Q: What is the target, and where does the binder sit?

A: It is a DNA-binding protein from Thermoproteaceae, possibly a single domain. The binder, a nanobody, covers a site of loops, a hydrophobic strand surface and a short helix near the N-terminus. Every structure and binding outcome here is predicted, and none is measured.

Q: The target sequence is MTLRYIAEGRLVGGRCTRCGGAFFPYSPICIHCGGEARPEEVPRSGVVLSYSVVHVSNGRFKTPYTVAIAKFGDFQLPGYVKEGPVDIGDEVVWEVGELEGDRWYYFRRLR

The starting nanobody is QVQLAESGGGLVQPGGSLRLSCSASGGIDDFMYVGWYRQAPGKQRELVASIYGPILDVTNYADSVKGRFTISRDNVEKRVYLEMNNLKPEDTAVYYCNAIRDMEGYWGQGTQVTVSS

A model of the two together, with the target as the first chain:
């Protein structure tokens, strides 16, 4: 079973009440300092910070495919890019839908 | 209740190699996030390497370990590994596994890595 939030079509990260740090995915324990974190919705749109084009895989995804790290507000997270390519600085949105037979999130370039 | 366990720490000479292992009761293969952290005496805990999954594995590394350390997930043995090569004295620390699944987060107890002549 995948995260309950993703099943509901949501991306939810954590915001630490001690250090103020943001992280993804949500955990009640901050990955930065171990303090208590509260859930916070990941903003819908973000900016690509880096990407990789994968040419060799174990056969799960048709190659080549693009994975990006993108920043949505204070949250940074990796994601598969549907209908690539992208470049650093491009705006993307996250969506939840079907990704290779699983309900999961991915990025799509914003128009 | 999930319990994380680290293993593979020890004493090694500079330039040597170690492989740390992180496991969870019930397996670690469906965790969305696994991170290796380290803490040296008198210093703050810092991220060393992380792997996101399980649908699409994506790895990240601290600049200080890029090219020397490799994080990986083994879905058959249900473990996450940190392979550490070309170890340096400054890599000496307690190494912790952190993992997130289904709105639950877990920290291990830590394993000591000592790099000394």
């Amino acid at each position: 079973m995948t995260l309950r939030y993703i099943a509901e079509g949501r991306l939810v990260g954590g915001r630490c009440t001690r250090c103020g740090g943001a992280f993804f995915p949500y955990s009640p324990i901050c990955i930065h300092c171990g303090g208590e974190a509260r859930p916070e919705e990941v903003p819908r749109s973000g900016v690509v910070l880096s990407y990789s084009v994968v040419h060799v895989s174990n056969g799960r995804f048709k190659t080549p495919y693009t994975v990006a790290i993108a920043k949505f507000g204070d949250f940074q997270l990796p994601g598969y890019v549907k209908e690539g390519p992208v470049d650093i600085g491009d705006e993307v949105v996250w969506e939840v839908g079907e990704l290779e037979g699983d309900r999961w999130y991915y990025f799509r370039r914003l128009r | 209740q999930v319990q994380l366990a680290e293993s593979g720490g020890g004493l090694v000479q500079p330039g040597g190699s170690l492989r740390l292992s992180c496991s969870a009761s019930g397996g670690i293969d469906d965790f969305m996030y696994v991170g290796w952290y380290r803490q040296a005496p008198g210093k703050q805990r810092e991220l060393v390497a992380s792997i996101y999954g399980p649908i699409l594995d994506v790895t990240n590394y601290a600049d200080s370990v890029k090219g020397r350390f490799t994080i990986s997930r083994d879905n058959v043995e249900k473990r996450v590994y940190l392979e550490m090569n070309n170890l340096k004295p400054e890599d000496t620390a307690v190494y912790y596994c952190n993992a997130i699944r289904d709105m639950e987060g877990y920290w291990g107890q830590g394993t000591q890595v000592t790099v000394s002549s």

Numbering runs sequentially along each chain, with no antibody scheme, and all substitutions are in the binder. The first step is I to R at position 55 in CDR2, with D to M at position 102 in CDR3. I55 rests on target D102 and W104, while the binder's own D102 grazes target T2, L3 and R4. Might this variant be expected to bind more poorly?

A: Yes, far poorer binding is expected. No reliable pose emerges, so contacts cannot show which substitution is responsible.

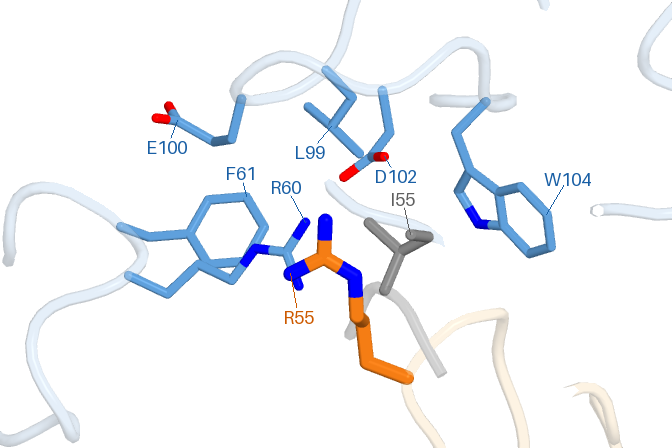
I55R laid onto the earlier pose near target R60, D102 and W104, with the old side chain gray, the new one orange and target residues blue. The close-ups each come from a single predicted structure, whose polar contacts are dashed; the text follows the consensus of the predictions, so the two can differ.

Q: Take I to K at position 55, with V to F at position 58, also in CDR2. V58 lies against target V67 and P78. Would you expect this to destabilise the complex?

A: No, it is likely stabilised, and this becomes the working design. K55 keeps the isoleucine's contacts and adds a salt bridge to target D102, while the larger F58 also reaches target I69. Either charge pairing or fuller hydrophobic coverage could explain the gain.

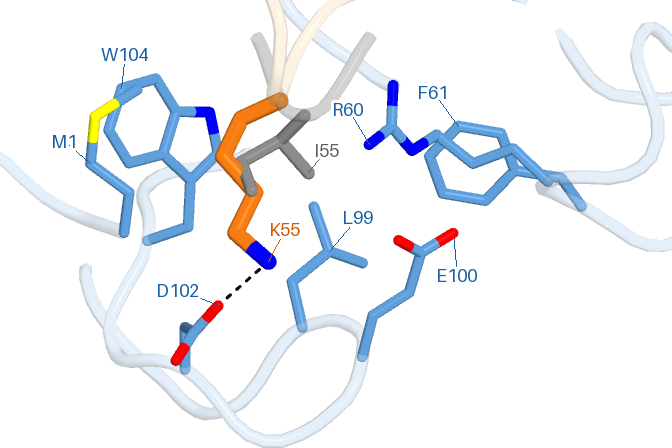
I55K near target R60, D102 and W104.

Q: M103 in CDR3 nestles against target R4, Y5 and Y26. How would M to F at position 103 change the interaction?

A: It is predicted to weaken it greatly. F103 meets the same residues, so the contacts explain little. A rigid ring may fit less well than flexible methionine.

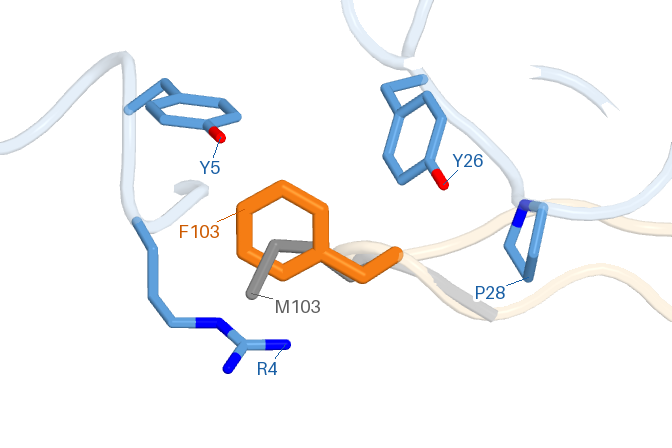
M103F beside target R4, Y5 and Y26.

Q: Consider M to K at position 103, with Y to P at position 52 in CDR2. Y52 touches target P78 and hydrogen-bonds to the backbone of target F24. Is affinity left intact?

A: No, predicted affinity drops sharply. The pose changes, P52 has no lasting contact, and K103 only skims target L3 and R4. Losing the tyrosine or putting a positive charge near R4 could each be costly.

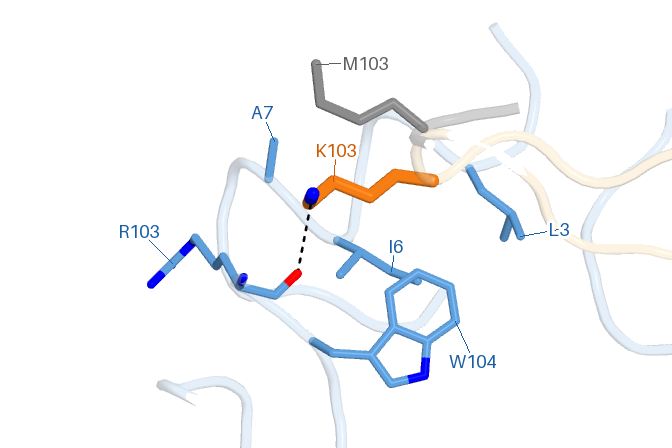
M103K near target L3, I6 and W104, with the old binder laid onto the new pose.

Q: In CDR3, I100 sits among target F23, P25, S27 and I31. Binder D102 contacts target L3 and R4, hydrogen-bonding to the latter's backbone. Might I to R at position 100, with D to Q at position 102, bind more poorly?

A: Yes, much poorer binding is expected, with no dependable pose. Arginine probably suits that largely nonpolar patch badly, though the lost aspartate may also matter.

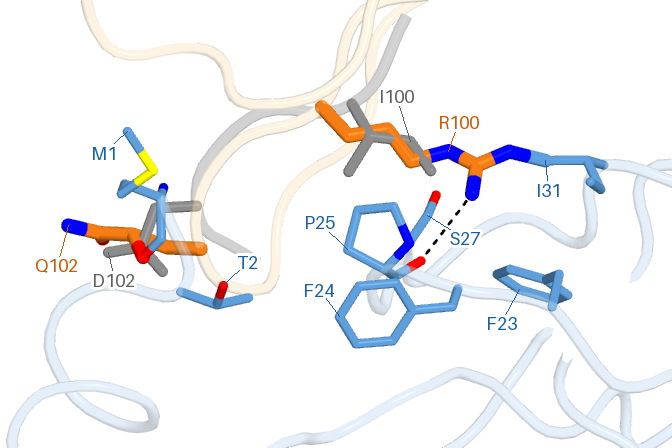
I100R and D102Q near target F23, P25, S27 and I31.

Q: M32 in CDR1 touches target M1, L3 and W104, and K55 pairs with target D102. Would M to F at position 32, with K to P at position 55, destabilise the complex?

A: No, it is likely stabilised, and both substitutions join the working design. F32 adds target P25, plausibly filling a hydrophobic hollow. P55 keeps target W104 but gives up the salt bridge, which therefore seems dispensable. Binder D102 gains a salt bridge to target R4, while Y52 loses its hydrogen bond. Neither substitution can take sole credit.

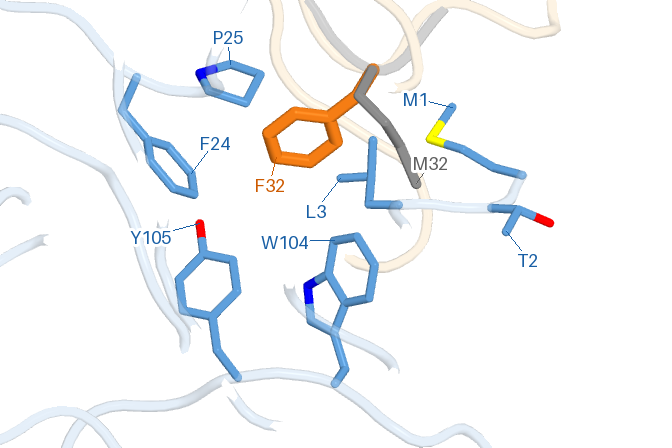
M32F among target M1, L3, P25 and W104.

Q: L56 in CDR2 lies on target V67, G79 and Y80. How would L to F at position 56 change the interaction?

A: It would likely weaken it. The ring adds target F61, but binder D57 loses a hydrogen bond to target N58, and binder F32 trades target L3 for F24. The extra bulk may nudge the binder out of place.

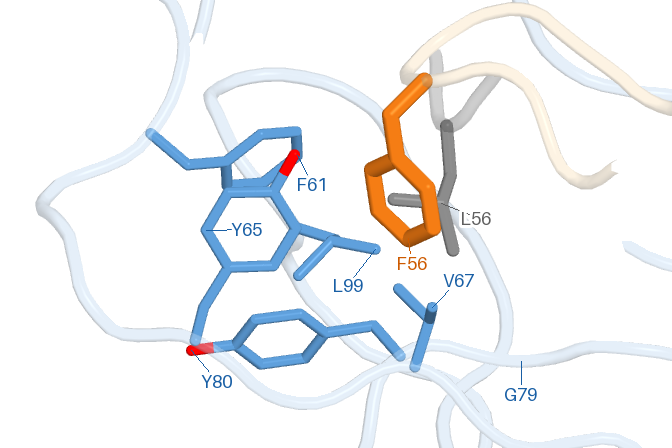
L56F among target F61, V67, G79 and Y80.

Q: Take G to L at position 53 in CDR2, with R to Y at position 101 in CDR3. G53 makes no consistent contact, and R101 brushes target L3 and Y26. Does affinity stay intact?

A: No, computed affinity falls steeply. L53 finds no partner, while Y101 reaches target M1. Binder F32 loses that same M1, and binder L56 loses target V67. Y101 may compete with F32, or CDR2 may need glycine's flexibility.

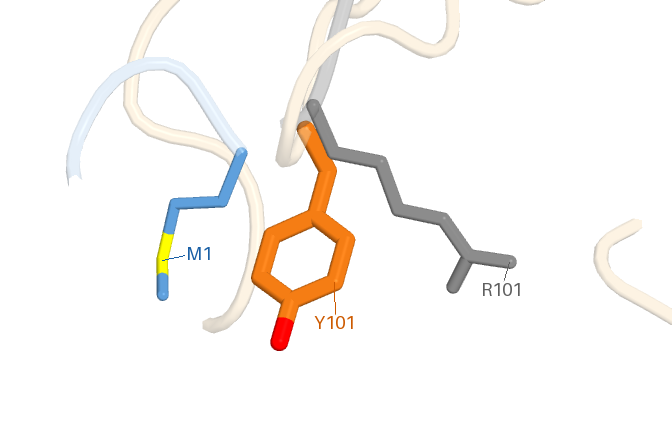
R101Y beside target M1.

Q: N98, at the base of CDR3, touches target I31. Might N to T at position 98 bind more poorly?

A: No, it should bind better, and it enters the working design. T98 still touches I31, while the binder's framework Y37 gains packing and a hydrogen bond with target H32. Compact, branched threonine may let this target loop settle closer.

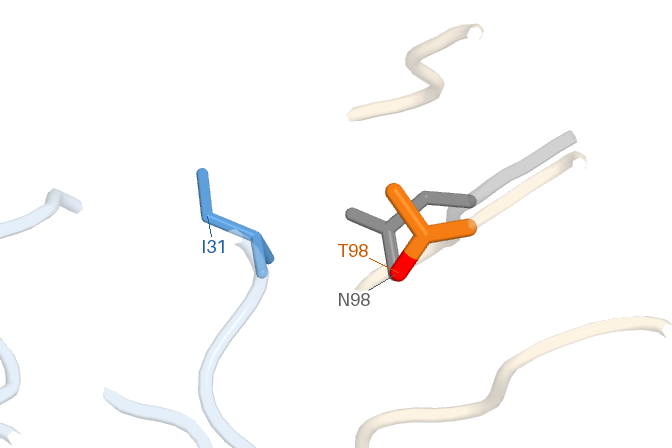
N98T beside target I31.

Q: D29 in CDR1 hardly reaches target M1. Would you expect D to N at position 29 to destabilise the complex?

A: No, stability likely stays about the same, and the working design keeps D29. Asparagine is just as peripheral, suggesting that the negative charge contributes little.

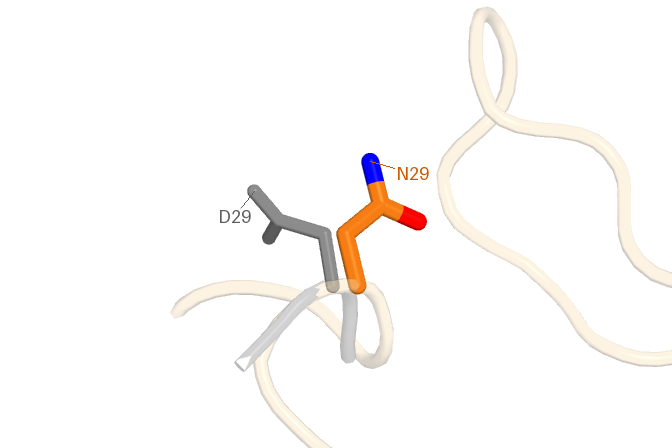
D29N, with no target residue close enough to draw.

Q: Y33 in CDR1 leans on target I31. How would Y to W at position 33, with D to F at position 29, change the interaction?

A: It is predicted to weaken it severely. W33 still meets I31, and F29 makes no stable contact. Binder Y37 loses its hydrogen bond to target H32, and binder L56 leaves target F61 and V67. The larger ring may shift the binder, though F29 could share the blame.

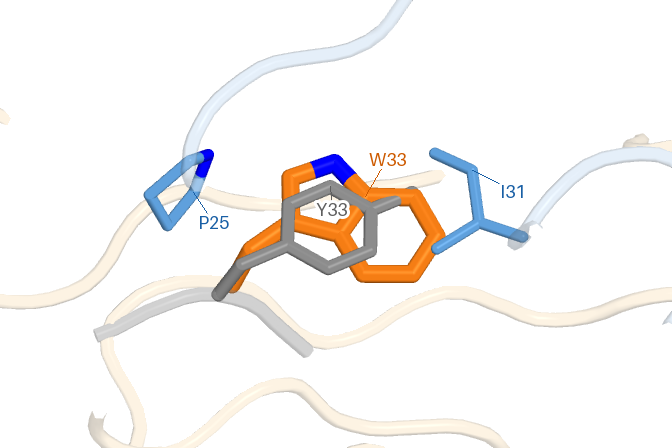
Y33W near target P25 and I31.

Q: T98 contacts target I31, and G105 in CDR3 makes a backbone hydrogen bond to target S27. Does T to Y at position 98, with G to L at position 105, leave affinity intact?

A: No, predicted affinity drops heavily, and no trustworthy pose is found. Both substitutions add bulk beside the same target loop, where room is probably scarce.

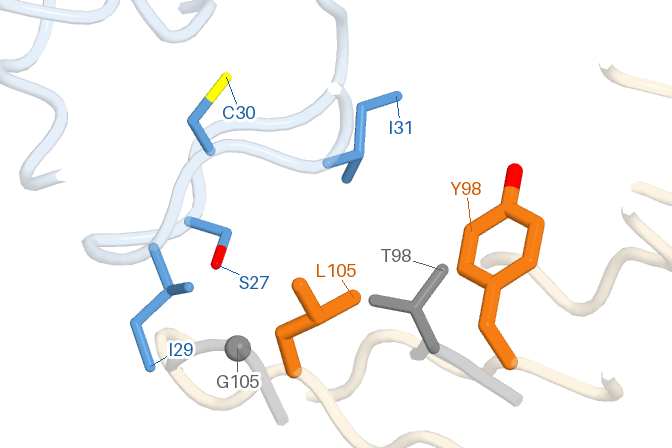
G105L and T98Y near target S27, C30 and I31.

Q: Might Y to I at position 33, the residue against target I31, be expected to bind more poorly?

A: Yes, far more poorly, with the predicted pose becoming uncertain. Hydrophobicity alone seems insufficient, and tyrosine's flat shape may be what fits.

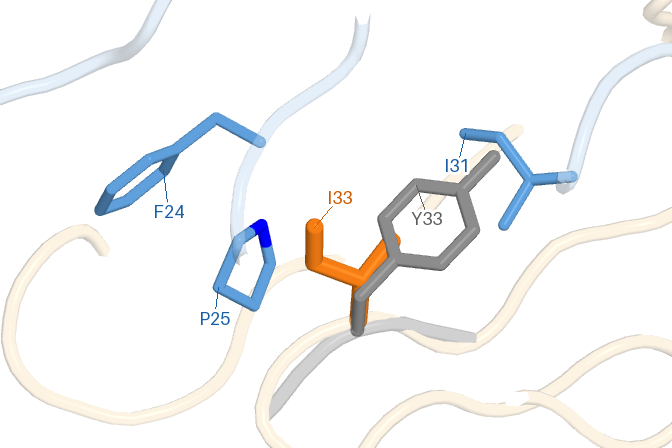
Y33I laid onto the earlier pose near target F24, P25 and I31.

Q: D30 in CDR1 grazes target M1, and F58 covers target V67, I69 and P78. Would D to E at position 30, with F to G at position 58, destabilise the complex?

A: Yes, it is likely destabilised. E30 stays marginal, G58 only brushes P78, and binder Y37 loses its hydrogen bond to the backbone of target I31. Uncovering the hydrophobic strand surface is the likelier cause.

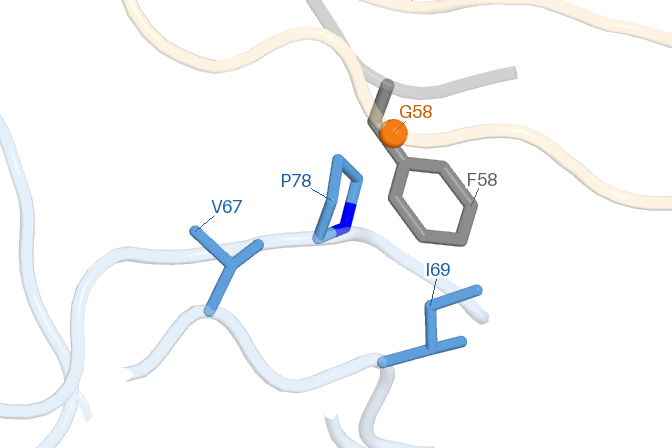
F58G near target V67, I69 and P78.

Q: P55 now sits against target R60, F61 and W104, while E104 in the binder's CDR3 skims target S27 and P28. How would P to V at position 55, with E to Q at position 104, change the interaction?

A: It would likely weaken it greatly. V55 retains only F61, Q104 stays peripheral, and binder D102 loses its hydrogen bond to the backbone of target R4. Thinner packing or the missing negative charge could be responsible.

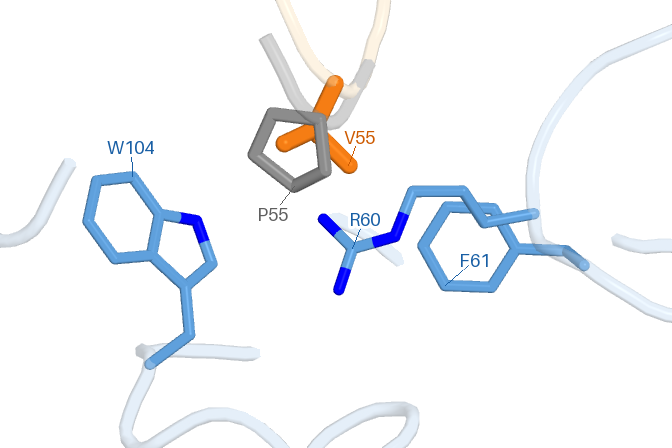
P55V near target R60, F61 and W104.

Q: Does E to W at position 104, on its own, leave affinity intact?

A: No, modelled affinity drops sharply. The tryptophan settles on target P28, but binder F32 and P54 lose target M1, and binder L56 loses target V67. Both variants lacking this glutamate fare badly, so it may matter in a way its sparse contacts do not reveal.

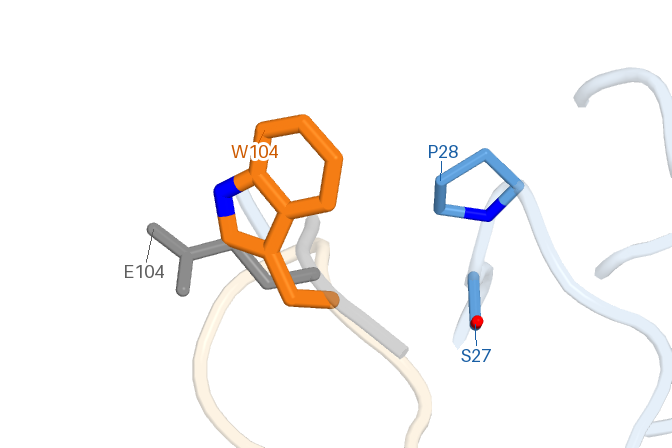
E104W near target S27 and P28.

Q: Might P to I at position 55, with F to V at position 58, bind more poorly? That restores the starting residues at the target's W104 and P78 patches.

A: No, binding should be similar, and the working design is unchanged. I55 touches target M1, R60, D102 and W104, while V58 keeps target I69 and P78. Both pairs seem to supply enough nonpolar surface, although opposing effects could be cancelling.

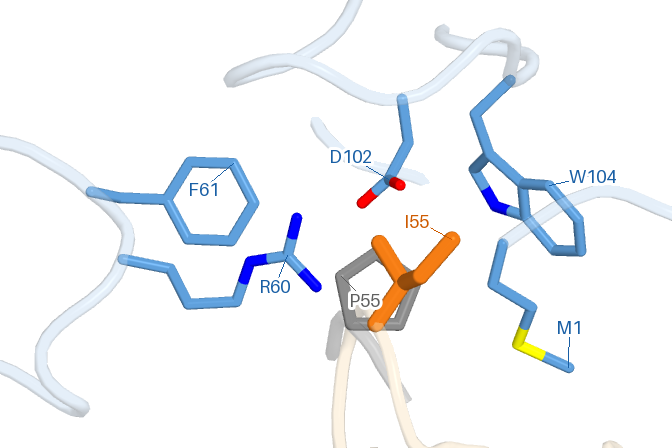
P55I among target M1, R60, D102 and W104.

Q: Consider D to R at position 29, at the edge near target M1, with D to L at position 102. Binder D102 touches target L3 and holds target R4 by a salt bridge and a hydrogen bond. Would this destabilise the complex?

A: Yes, it is likely strongly destabilised. R29 remains marginal, L102 keeps only L3, and binder Y37 loses target H32. Leucine cannot replace the polar links to R4, which is the probable cost, though R29 may contribute.

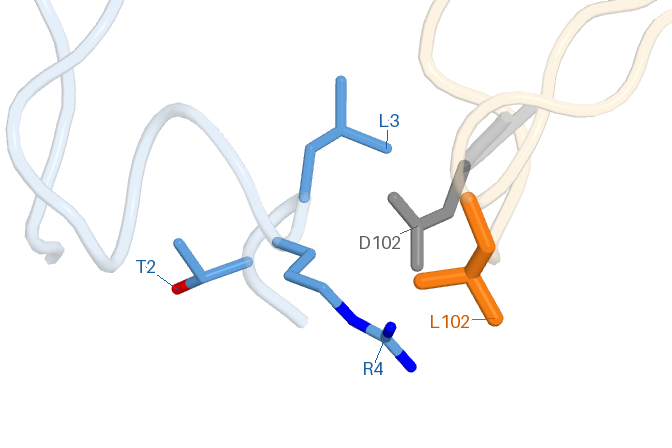
D102L near target T2, L3 and R4.

Q: Which design is best overall?

A: The one carrying M to F at position 32, I to P at position 55, V to F at position 58 and N to T at position 98. It is predicted to bind far better than the start, with a confidently modelled interface.

Its sequence is QVQLAESGGGLVQPGGSLRLSCSASGGIDDFFYVGWYRQAPGKQRELVASIYGPPLDFTNYADSVKGRFTISRDNVEKRVYLEMNNLKPEDTAVYYCTAIRDMEGYWGQGTQVTVSS

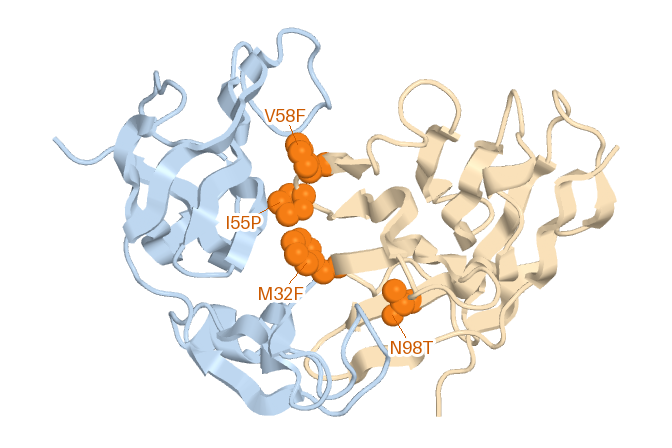
The final complex, with the target pale blue, the binder pale orange and side chains that differ from the start as orange spheres.

Q: What does this target want from a binder?

A: The predictions favor closely fitted hydrophobic side chains with a few polar anchors. Around target I31 and H32, they favor binder Y33, a compact T98, I100 and the framework's Y37 and W107. Binder F32 fills the space between the target's N-terminus, P25 and W104. On the strand surface, leucine is preferred to phenylalanine at binder position 56, while 58 takes phenylalanine or valine and 55 takes proline or isoleucine. Near target R4, binder CDR3 does best with an acidic D102, a flexible M103 and E104 retained.

The predictions argue against aromatic replacements at binder positions 56, 103 and 104, and against isoleucine at 33. Less certainly, because the evidence comes from paired substitutions, they disfavor bulk at 33, 53, 98 and 105, positive charge at 100 and 103, glycine at 58, and losing Y52 or D102.